# An antibody Fv against a Bacillota DUF1292 domain-containing protein

The starting design was an antibody Fv modelled across a helix and the neighbouring strands of a DUF1292 domain-containing protein from Bacillota.

Target sequence: MKKIICKYEYDTEKAVIIKKSTAGAFGDADGYEETLYQTADGKYFIYVNGGTDSAYPKEDIKRIAKDKVEAWIQEHT

Starting design: VH: QVQLVQSGAEVKKPGASVKVSCKAFGYTFTDNGIHWVRQAPGQGLEWVGWITTYSGKANYAQKFQGRVTMTRDTSISTAYMELSRLRSDDTAVYYCARLELIGLRLGIWGQGTMVTVSS VL: DIQMTQSPSSVSASVGDRVTIACRASESIDNFLNWYQQRPGKAPQLLIYAANRLQSGVPSRFSGSGSGTDFTLTINSLQPEDFATYYCQQFYSGPLTFGGGTKLEIK

A model of the two together, with the target as the first chain:
Amino acid sequence: MKKIICKYEYDTEKAVIIKKSTAGAFGDADGYEETLYQTADGKYFIYVNGGTDSAYPKEDIKRIAKDKVEAWIQEHT
Amino acid sequence: QVQLVQSGAEVKKPGASVKVSCKAFGYTFTDNGIHWVRQAPGQGLEWVGWITTYSGKANYAQKFQGRVTMTRDTSISTAYMELSRLRSDDTAVYYCARLELIGLRLGIWGQGTMVTVSS
Amino acid sequence: DIQMTQSPSSVSASVGDRVTIACRASESIDNFLNWYQQRPGKAPQLLIYAANRLQSGVPSRFSGSGSGTDFTLTINSLQPEDFATYYCQQFYSGPLTFGGGTKLEIK
């Protein structure tokens, strides 16, 4: 998935996966996934996707500041 | 050269507290979290917890919750682990280790600090 | 908590042998599995991360495989300096947990 935010392209196919996290089970309408990526430029973003009743009913990319990355990993590990 | 250097061995009585330091060299201290792992004599490795060095947010194994406090001082690139109400089964070597985000791995370890708890 | 079970608990082998050490997770950990070597009296050292990636400076006779729940560490052509205890460790879900260790003794 690609998304442009403030003239910068975030691309899940070009970035390195740091941590994957899932909530719920396969087939759950409220289940979702979150994946933390690092770009080649050292920026960070989270890919989200989930069921229609989940927090992320459509796939999306959200930026995350570098200073929040390790706390995010703590919360999702 | 990247390295972690820990404080020296400690001998404590039951009920006391100990504070072990871990000083970082050769890298930007706030870029990498510090994990603490202990090893009782003749035993395996046991994770105690970790601290984010940028914000100072700590997460502890439930077994140590309420007895352990992890802190850091960014001005001297040093992480600390304090363990209170010591008992004889806290006798162990305590290691600090640096989190490396790519691959989620503990790539650099301190030399270890022996903490002996005896009456 | 995710339990990590290593087998065997100890193994005795000769220089030049091929040794395989198993690690099993109580639930899927994807590929978030690391291997450490600990020589007597020394701190652990990282060998393998992400199940099968060799840490820089580690000899190519070490390799890792597996995903999900079943993982192996393989040492091809065992050397005298490989006398150590080996630990697997998961980084999928807190608390982070280690296997009980496998002690490798050289005959």

Binder residues carry H: or L: for the heavy or light chain, and unprefixed residues belong to the target. Numbering is sequential along each chain, not by an antibody scheme.

CDR-H1 and CDR-H2 lay along the helix, where H:Asp31 formed a salt bridge with Lys66 and H:Trp50 rested on Ile73 and Gln74. CDR-H3 reached the strands through H:Leu101, H:Ile102 and H:Leu104, while the light chain met Lys19 and the terminal Thr77. All structures and effects on binding described here were computed, not measured.

## CDR-H2 and the helix

H:T52K + H:N59L, both in CDR-H2, sharply reduced predicted binding. H:Thr52 had rested against Glu70 and Gln74, and H:Asn59 against Gln74, but the variant could not be placed reliably on the target. A long lysine may have crowded the helix, although either replacement could have been responsible.

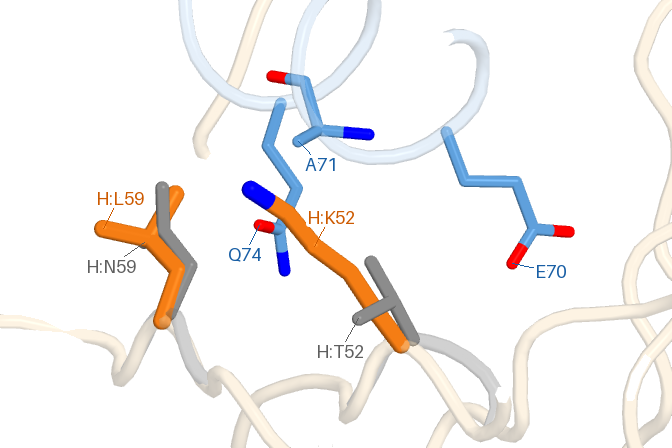
H:T52K + H:N59L overlaid on the earlier pose near Glu70, Ala71 and Gln74, with old side chains gray, new ones orange and target residues blue. Here and below, any dashes link polar atoms that lie close in one sampled model; the text follows the consensus of the predictions, so the two can differ.

H:Y54R left predicted binding about the same, and the starting design stayed. Arginine lay against Asp67 as tyrosine had, without forming the salt bridge its charge might suggest.

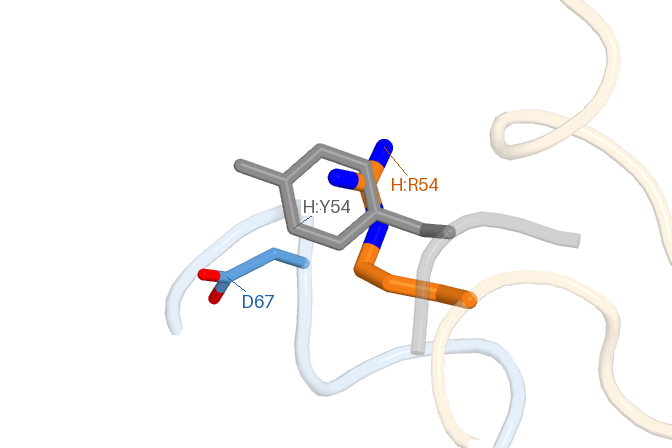
H:Y54R beside Asp67.

With H:T52V + H:G107A, computed binding went up, and this variant became the current lead. Valine, shaped like threonine but nonpolar, kept the packing against Glu70 and Gln74, while H:107 in CDR-H3 had no lasting target contact before or after. H:Tyr54 gained a hydrogen bond to Asp67, and H:Lys57 lost its salt bridge to Glu75. A better fit at the helix or a stiffer CDR-H3 could explain the gain.

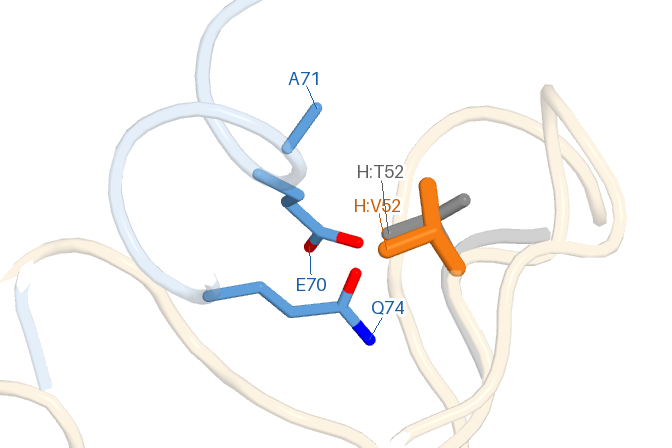
H:T52V beside Glu70, Ala71 and Gln74.

## CDR-H1 and the light-chain contacts

H:D31N + H:E100Q + H:R105S outperformed the current lead in silico and was carried forward. H:Asn31 gave up the salt bridge to Lys66 and only grazed Glu70, and H:Ile102 lost contact with Val16. Neither replaced CDR-H3 position engaged the target steadily, with or without its charge. The contacts did not explain the improvement.

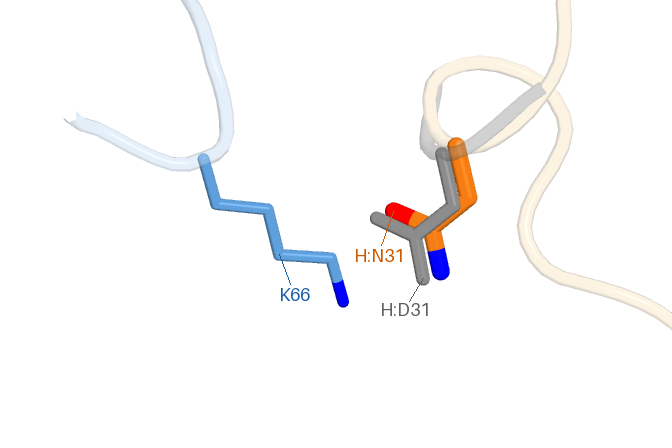
H:D31N beside Lys66.

L:F91W, in CDR-L3, improved predicted binding and joined the current lead. Phenylalanine had lain against Thr77, whereas tryptophan reached Ile73 too, probably covering more of the nonpolar surface at the helix end. H:Lys57 gained packing and H:Asn59 a hydrogen bond at Gln74, and H:Leu101 reached Ile18. In exchange, H:Ile102 left Gln38, and H:Leu104 drew back from Ile18 and Lys19.

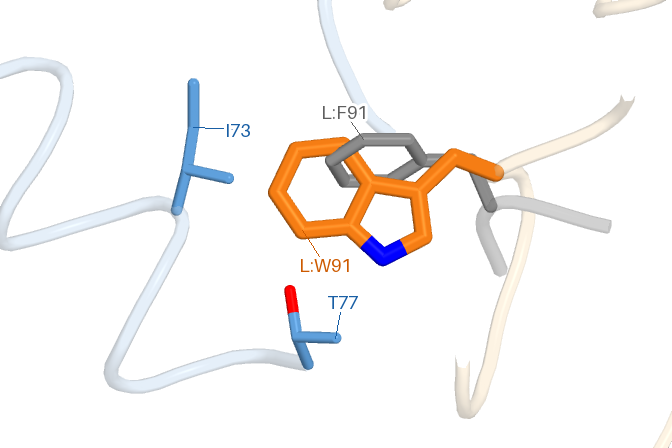
L:F91W beside Ile73 and Thr77.

H:G33Y + L:F32L was computed to be highly unfavorable. The backbone of H:Gly33 in CDR-H1 had hydrogen-bonded to Glu70, and L:Phe32 in CDR-L1 had covered Ile18 and Lys19. No dependable binding arrangement emerged, perhaps because tyrosine lacked room at the helix or leucine covered the strand less well.

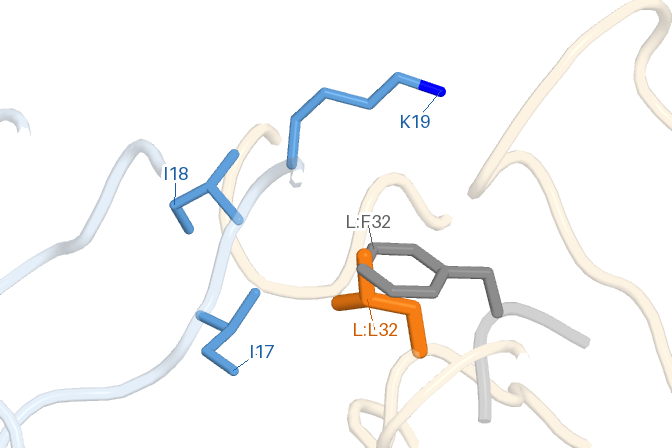
L:F32L beside Ile17, Ile18 and Lys19.

## CDR-H3 and the surrounding loops

Computed binding fell steeply with H:K57T + H:A58N + H:L99K. In CDR-H2, H:Lys57 had held Gln74 through packing and a backbone hydrogen bond, and H:Ala58 had brushed it. H:Leu99 in CDR-H3 had leaned on Glu70. The variant's placement was uncertain, so the loss could not be traced to any one replacement.

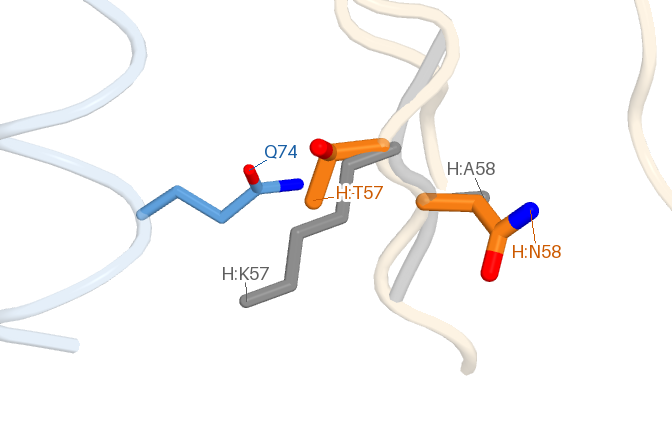
H:K57T + H:A58N overlaid on the earlier pose near Gln74.

H:I102E + L:Y92V + L:G94L underperformed in silico by a wide margin. Glutamate traded isoleucine's nonpolar contact with Val16, present again in the current lead, for packing and a hydrogen bond at Gln38. In CDR-L3, L:Val92 kept the backbone hydrogen bond to Lys19, and L:Leu94 pressed against Thr77, which glycine had only skimmed. H:Leu104 gained contact with Ile18, Lys19 and Ile73, but H:Val52 and H:Lys57 let go of Gln74. That loss, or a charge beside a nonpolar patch, may have outweighed the gains.

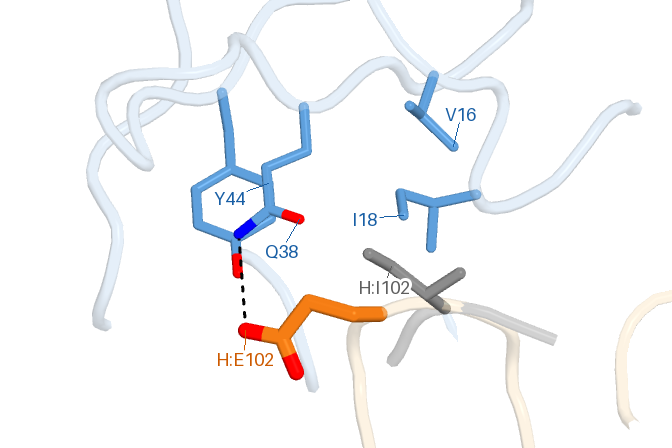
H:I102E among Val16, Ile18, Gln38 and Tyr44.

Predicted binding was greatly reduced by H:N32Y + H:L99T. Both original residues had faced Glu70, H:Asn32 lightly from CDR-H1 and H:Leu99 more closely, and the variant had no trustworthy modelled position. Added bulk at one site or lost reach at the other may have disturbed the fit.

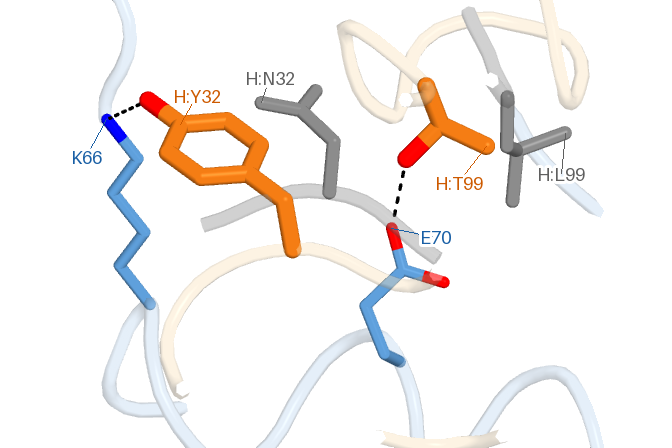
H:N32Y + H:L99T beside Lys66 and Glu70.

H:N31D + H:T53P + L:R53K made little difference to computed binding and was not kept. Aspartate restored the salt bridge to Lys66, proline in CDR-H2 came within grazing distance of Glu70, and lysine in CDR-L2 lost arginine's faint contact with Val16. H:Leu104 also regained Lys19. Together with the earlier gain despite its removal, this suggested that the Lys66 salt bridge mattered little.

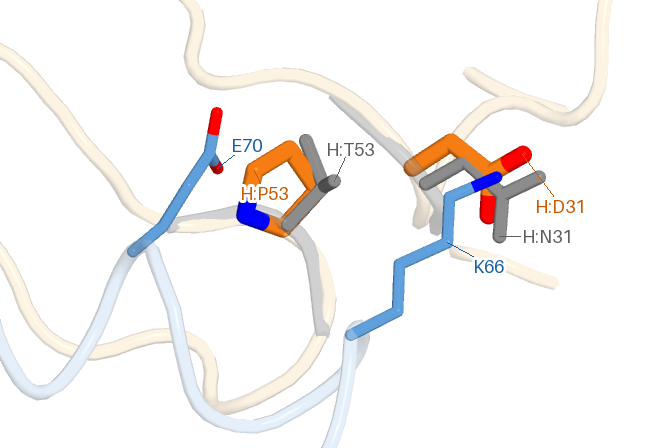
H:N31D + H:T53P beside Lys66 and Glu70.

## The surface around Ile73 and Ile18

H:W50H + H:K57S, in CDR-H2, sent computed binding far down. Tryptophan had spanned Glu70, Ile73 and Gln74, whereas the smaller histidine reached only Gln74. Serine kept the backbone hydrogen bond to Gln74 and swapped lysine's packing for further hydrogen bonding, while H:Asn59 lost its own bond there. Reduced coverage of the helix was a likely cause.

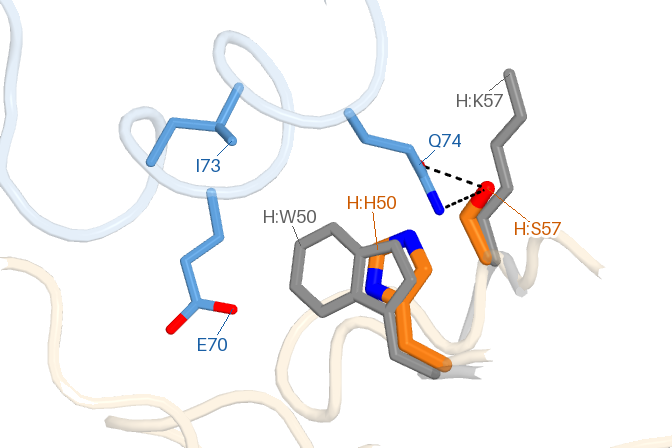
H:W50H + H:K57S beside Glu70, Ile73 and Gln74.

H:L104Y + L:R53F + L:W91I was computed to be strongly unfavorable, and its position on the target was unresolved. H:Leu104 had only brushed Ile18 and Ile73, and L:Arg53 had brushed Val16, while L:Trp91 had covered Ile73 and Thr77. Losing the tryptophan plausibly hurt, given its earlier benefit, but the new aromatic rings may also have fitted poorly.

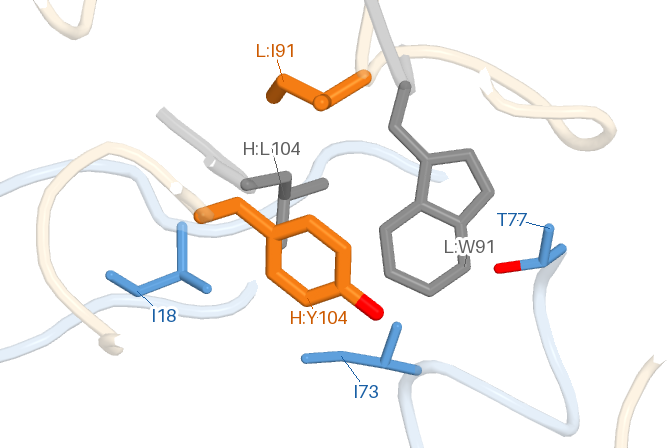
H:L104Y + L:W91I overlaid on the earlier pose near Ile18, Ile73 and Thr77.

The CDR-H3 variant H:L101A + H:I102F + H:S105A fell far behind the current lead in silico. H:Leu101 had nestled among Ile18, Tyr44 and Val69, H:Ile102 had met Val16, and H:Ser105 had no stable partner. No reliable complex was predicted. Alanine may have left a gap between strands and helix, or phenylalanine may have been too large.

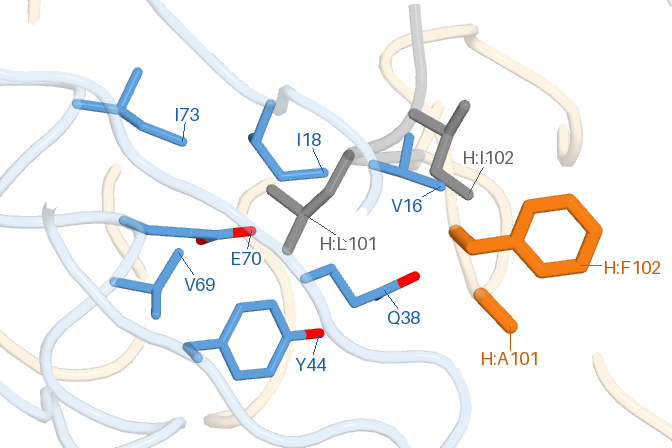
H:L101A + H:I102F overlaid on the earlier pose near Val16, Ile18, Tyr44 and Val69.

H:W50S alone greatly reduced predicted binding. Serine hydrogen-bonded to Gln74 but lost the ring's packing across Glu70, Ile73 and Gln74, and H:Val52 and H:Lys57 also came away from Gln74. New contacts elsewhere, including L:Trp91 with Gln74, did not compensate. This variant isolated the importance of H:Trp50, probably as a broad surface that seated CDR-H2 on the helix.

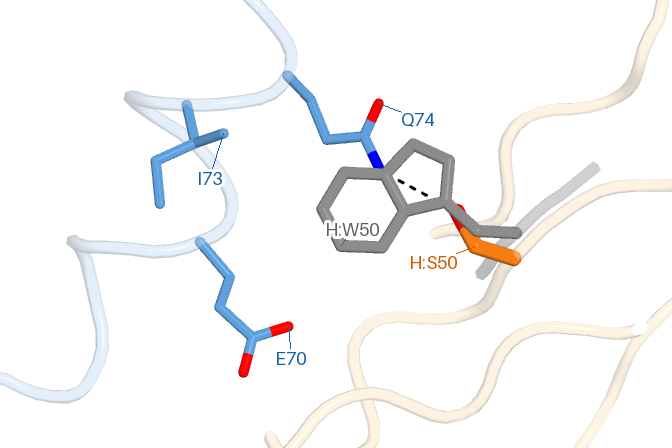
H:W50S beside Glu70, Ile73 and Gln74.

With H:W50F + H:Y54E + L:Y92F, computed binding dropped sharply. H:Phe50, though aromatic, retained only Gln74. H:Glu54 formed a salt bridge with Lys68 but put a negative charge near Asp67, tyrosine's former hydrogen-bond partner. L:Phe92 preserved the backbone bond to Lys19. The smaller ring at H:50 and charge repulsion were both plausible costs.

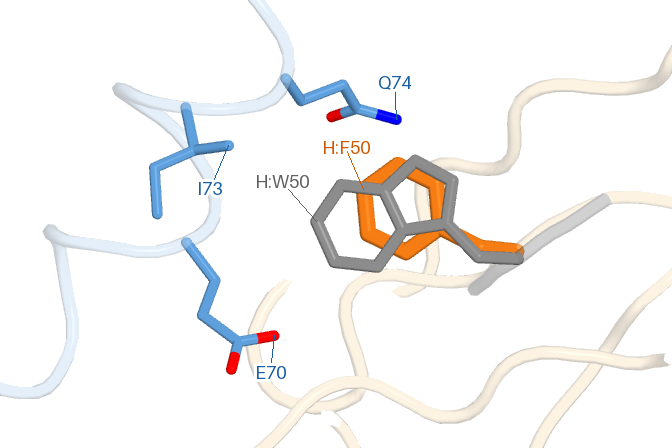
H:W50F beside Glu70, Ile73 and Gln74.

H:N31M + H:L99F + L:F32W underperformed in silico. Methionine firmed up a faint contact with Lys66, and phenylalanine reached Ile73 as well as Glu70. L:Trp32 left Lys19 to lie along Ile17, Ile18 and Lys20, hydrogen-bonding to the Ile18 backbone, while H:Ile102 lost Val16. The mostly richer contacts did not account for the decline.

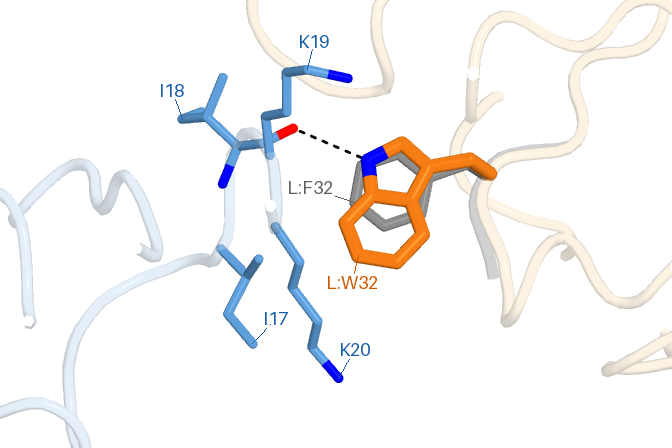
L:F32W beside Ile17, Ile18, Lys19 and Lys20.

## The rim around Gln74

Predicted binding was essentially unchanged by H:V52I + L:R53K, so the current lead stayed. Isoleucine added Ala71 to valine's contacts with Glu70 and Gln74, and lysine again lost the light touch on Val16. H:Leu104 gained Lys19 while H:Trp50 lost Ile73, so gains and losses may have cancelled.

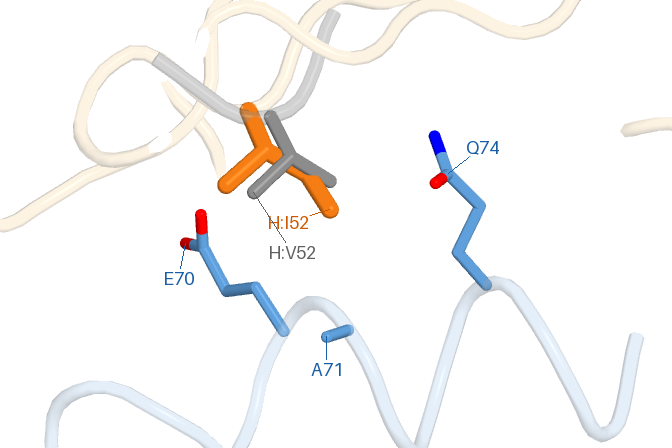
H:V52I beside Glu70, Ala71 and Gln74.

H:N59P was computed to be unfavorable. Proline still lay against Gln74 but could not supply asparagine's hydrogen bond, and the backbone bond from H:Lys57 to Gln74 vanished too. The missing bonds, perhaps with a distorted backbone, were the likely cause.

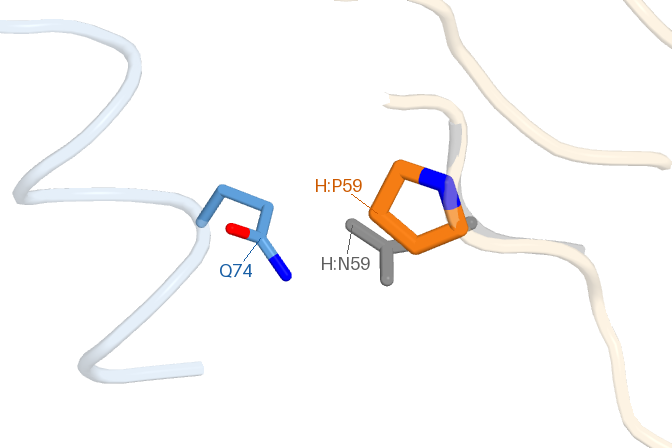
H:N59P beside Gln74.

## The whole interface

The best design was the lead established by L:F91W, carrying H:D31N + H:T52V + H:E100Q + H:R105S + H:G107A + L:F91W. It far outperformed the starting design in silico, and its interface was predicted with confidence.

Final design: VH: QVQLVQSGAEVKKPGASVKVSCKAFGYTFTNNGIHWVRQAPGQGLEWVGWIVTYSGKANYAQKFQGRVTMTRDTSISTAYMELSRLRSDDTAVYYCARLQLIGLSLAIWGQGTMVTVSS VL: DIQMTQSPSSVSASVGDRVTIACRASESIDNFLNWYQQRPGKAPQLLIYAANRLQSGVPSRFSGSGSGTDFTLTINSLQPEDFATYYCQQWYSGPLTFGGGTKLEIK

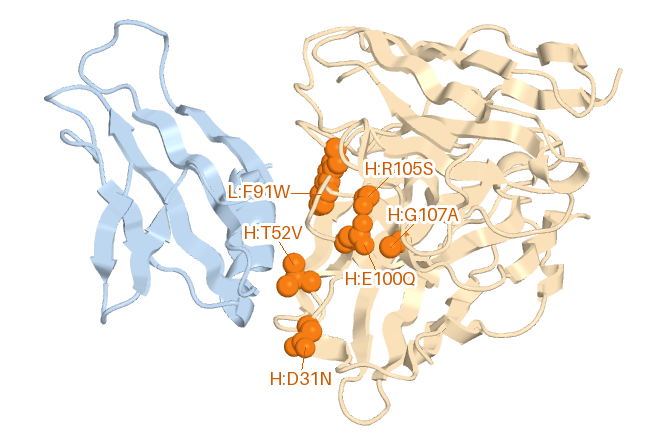
The final complex, with the target pale blue, the binder pale orange and side chains that differ from the start as orange spheres.

The predictions favored broad aromatic coverage of the helix around Ile73, with tryptophan at H:50 and L:91 each supported by a single replacement. Nearby they favored a hydrogen-bonding asparagine at H:59, alongside H:Lys57 at Gln74. A compact branched valine or isoleucine suited H:52, and tyrosine or arginine suited H:54 opposite Asp67.

On weaker evidence from combined replacements, they favored keeping H:Gly33 and H:Leu99 at Glu70, aliphatic H:Leu101 and H:Ile102 on the strands, and L:Phe32 over Ile18 and Lys19. L:Tyr92 held Lys19 by a backbone hydrogen bond, and L:Asp30 made an untested salt bridge to Lys20, while the bridge to Lys66 appeared dispensable. The predictions argued against shrinking H:Trp50 or placing proline at H:59, and more tentatively against acidic residues at H:54 or H:102, lysine at H:52 or H:99, and bulky rings at H:32 or H:33.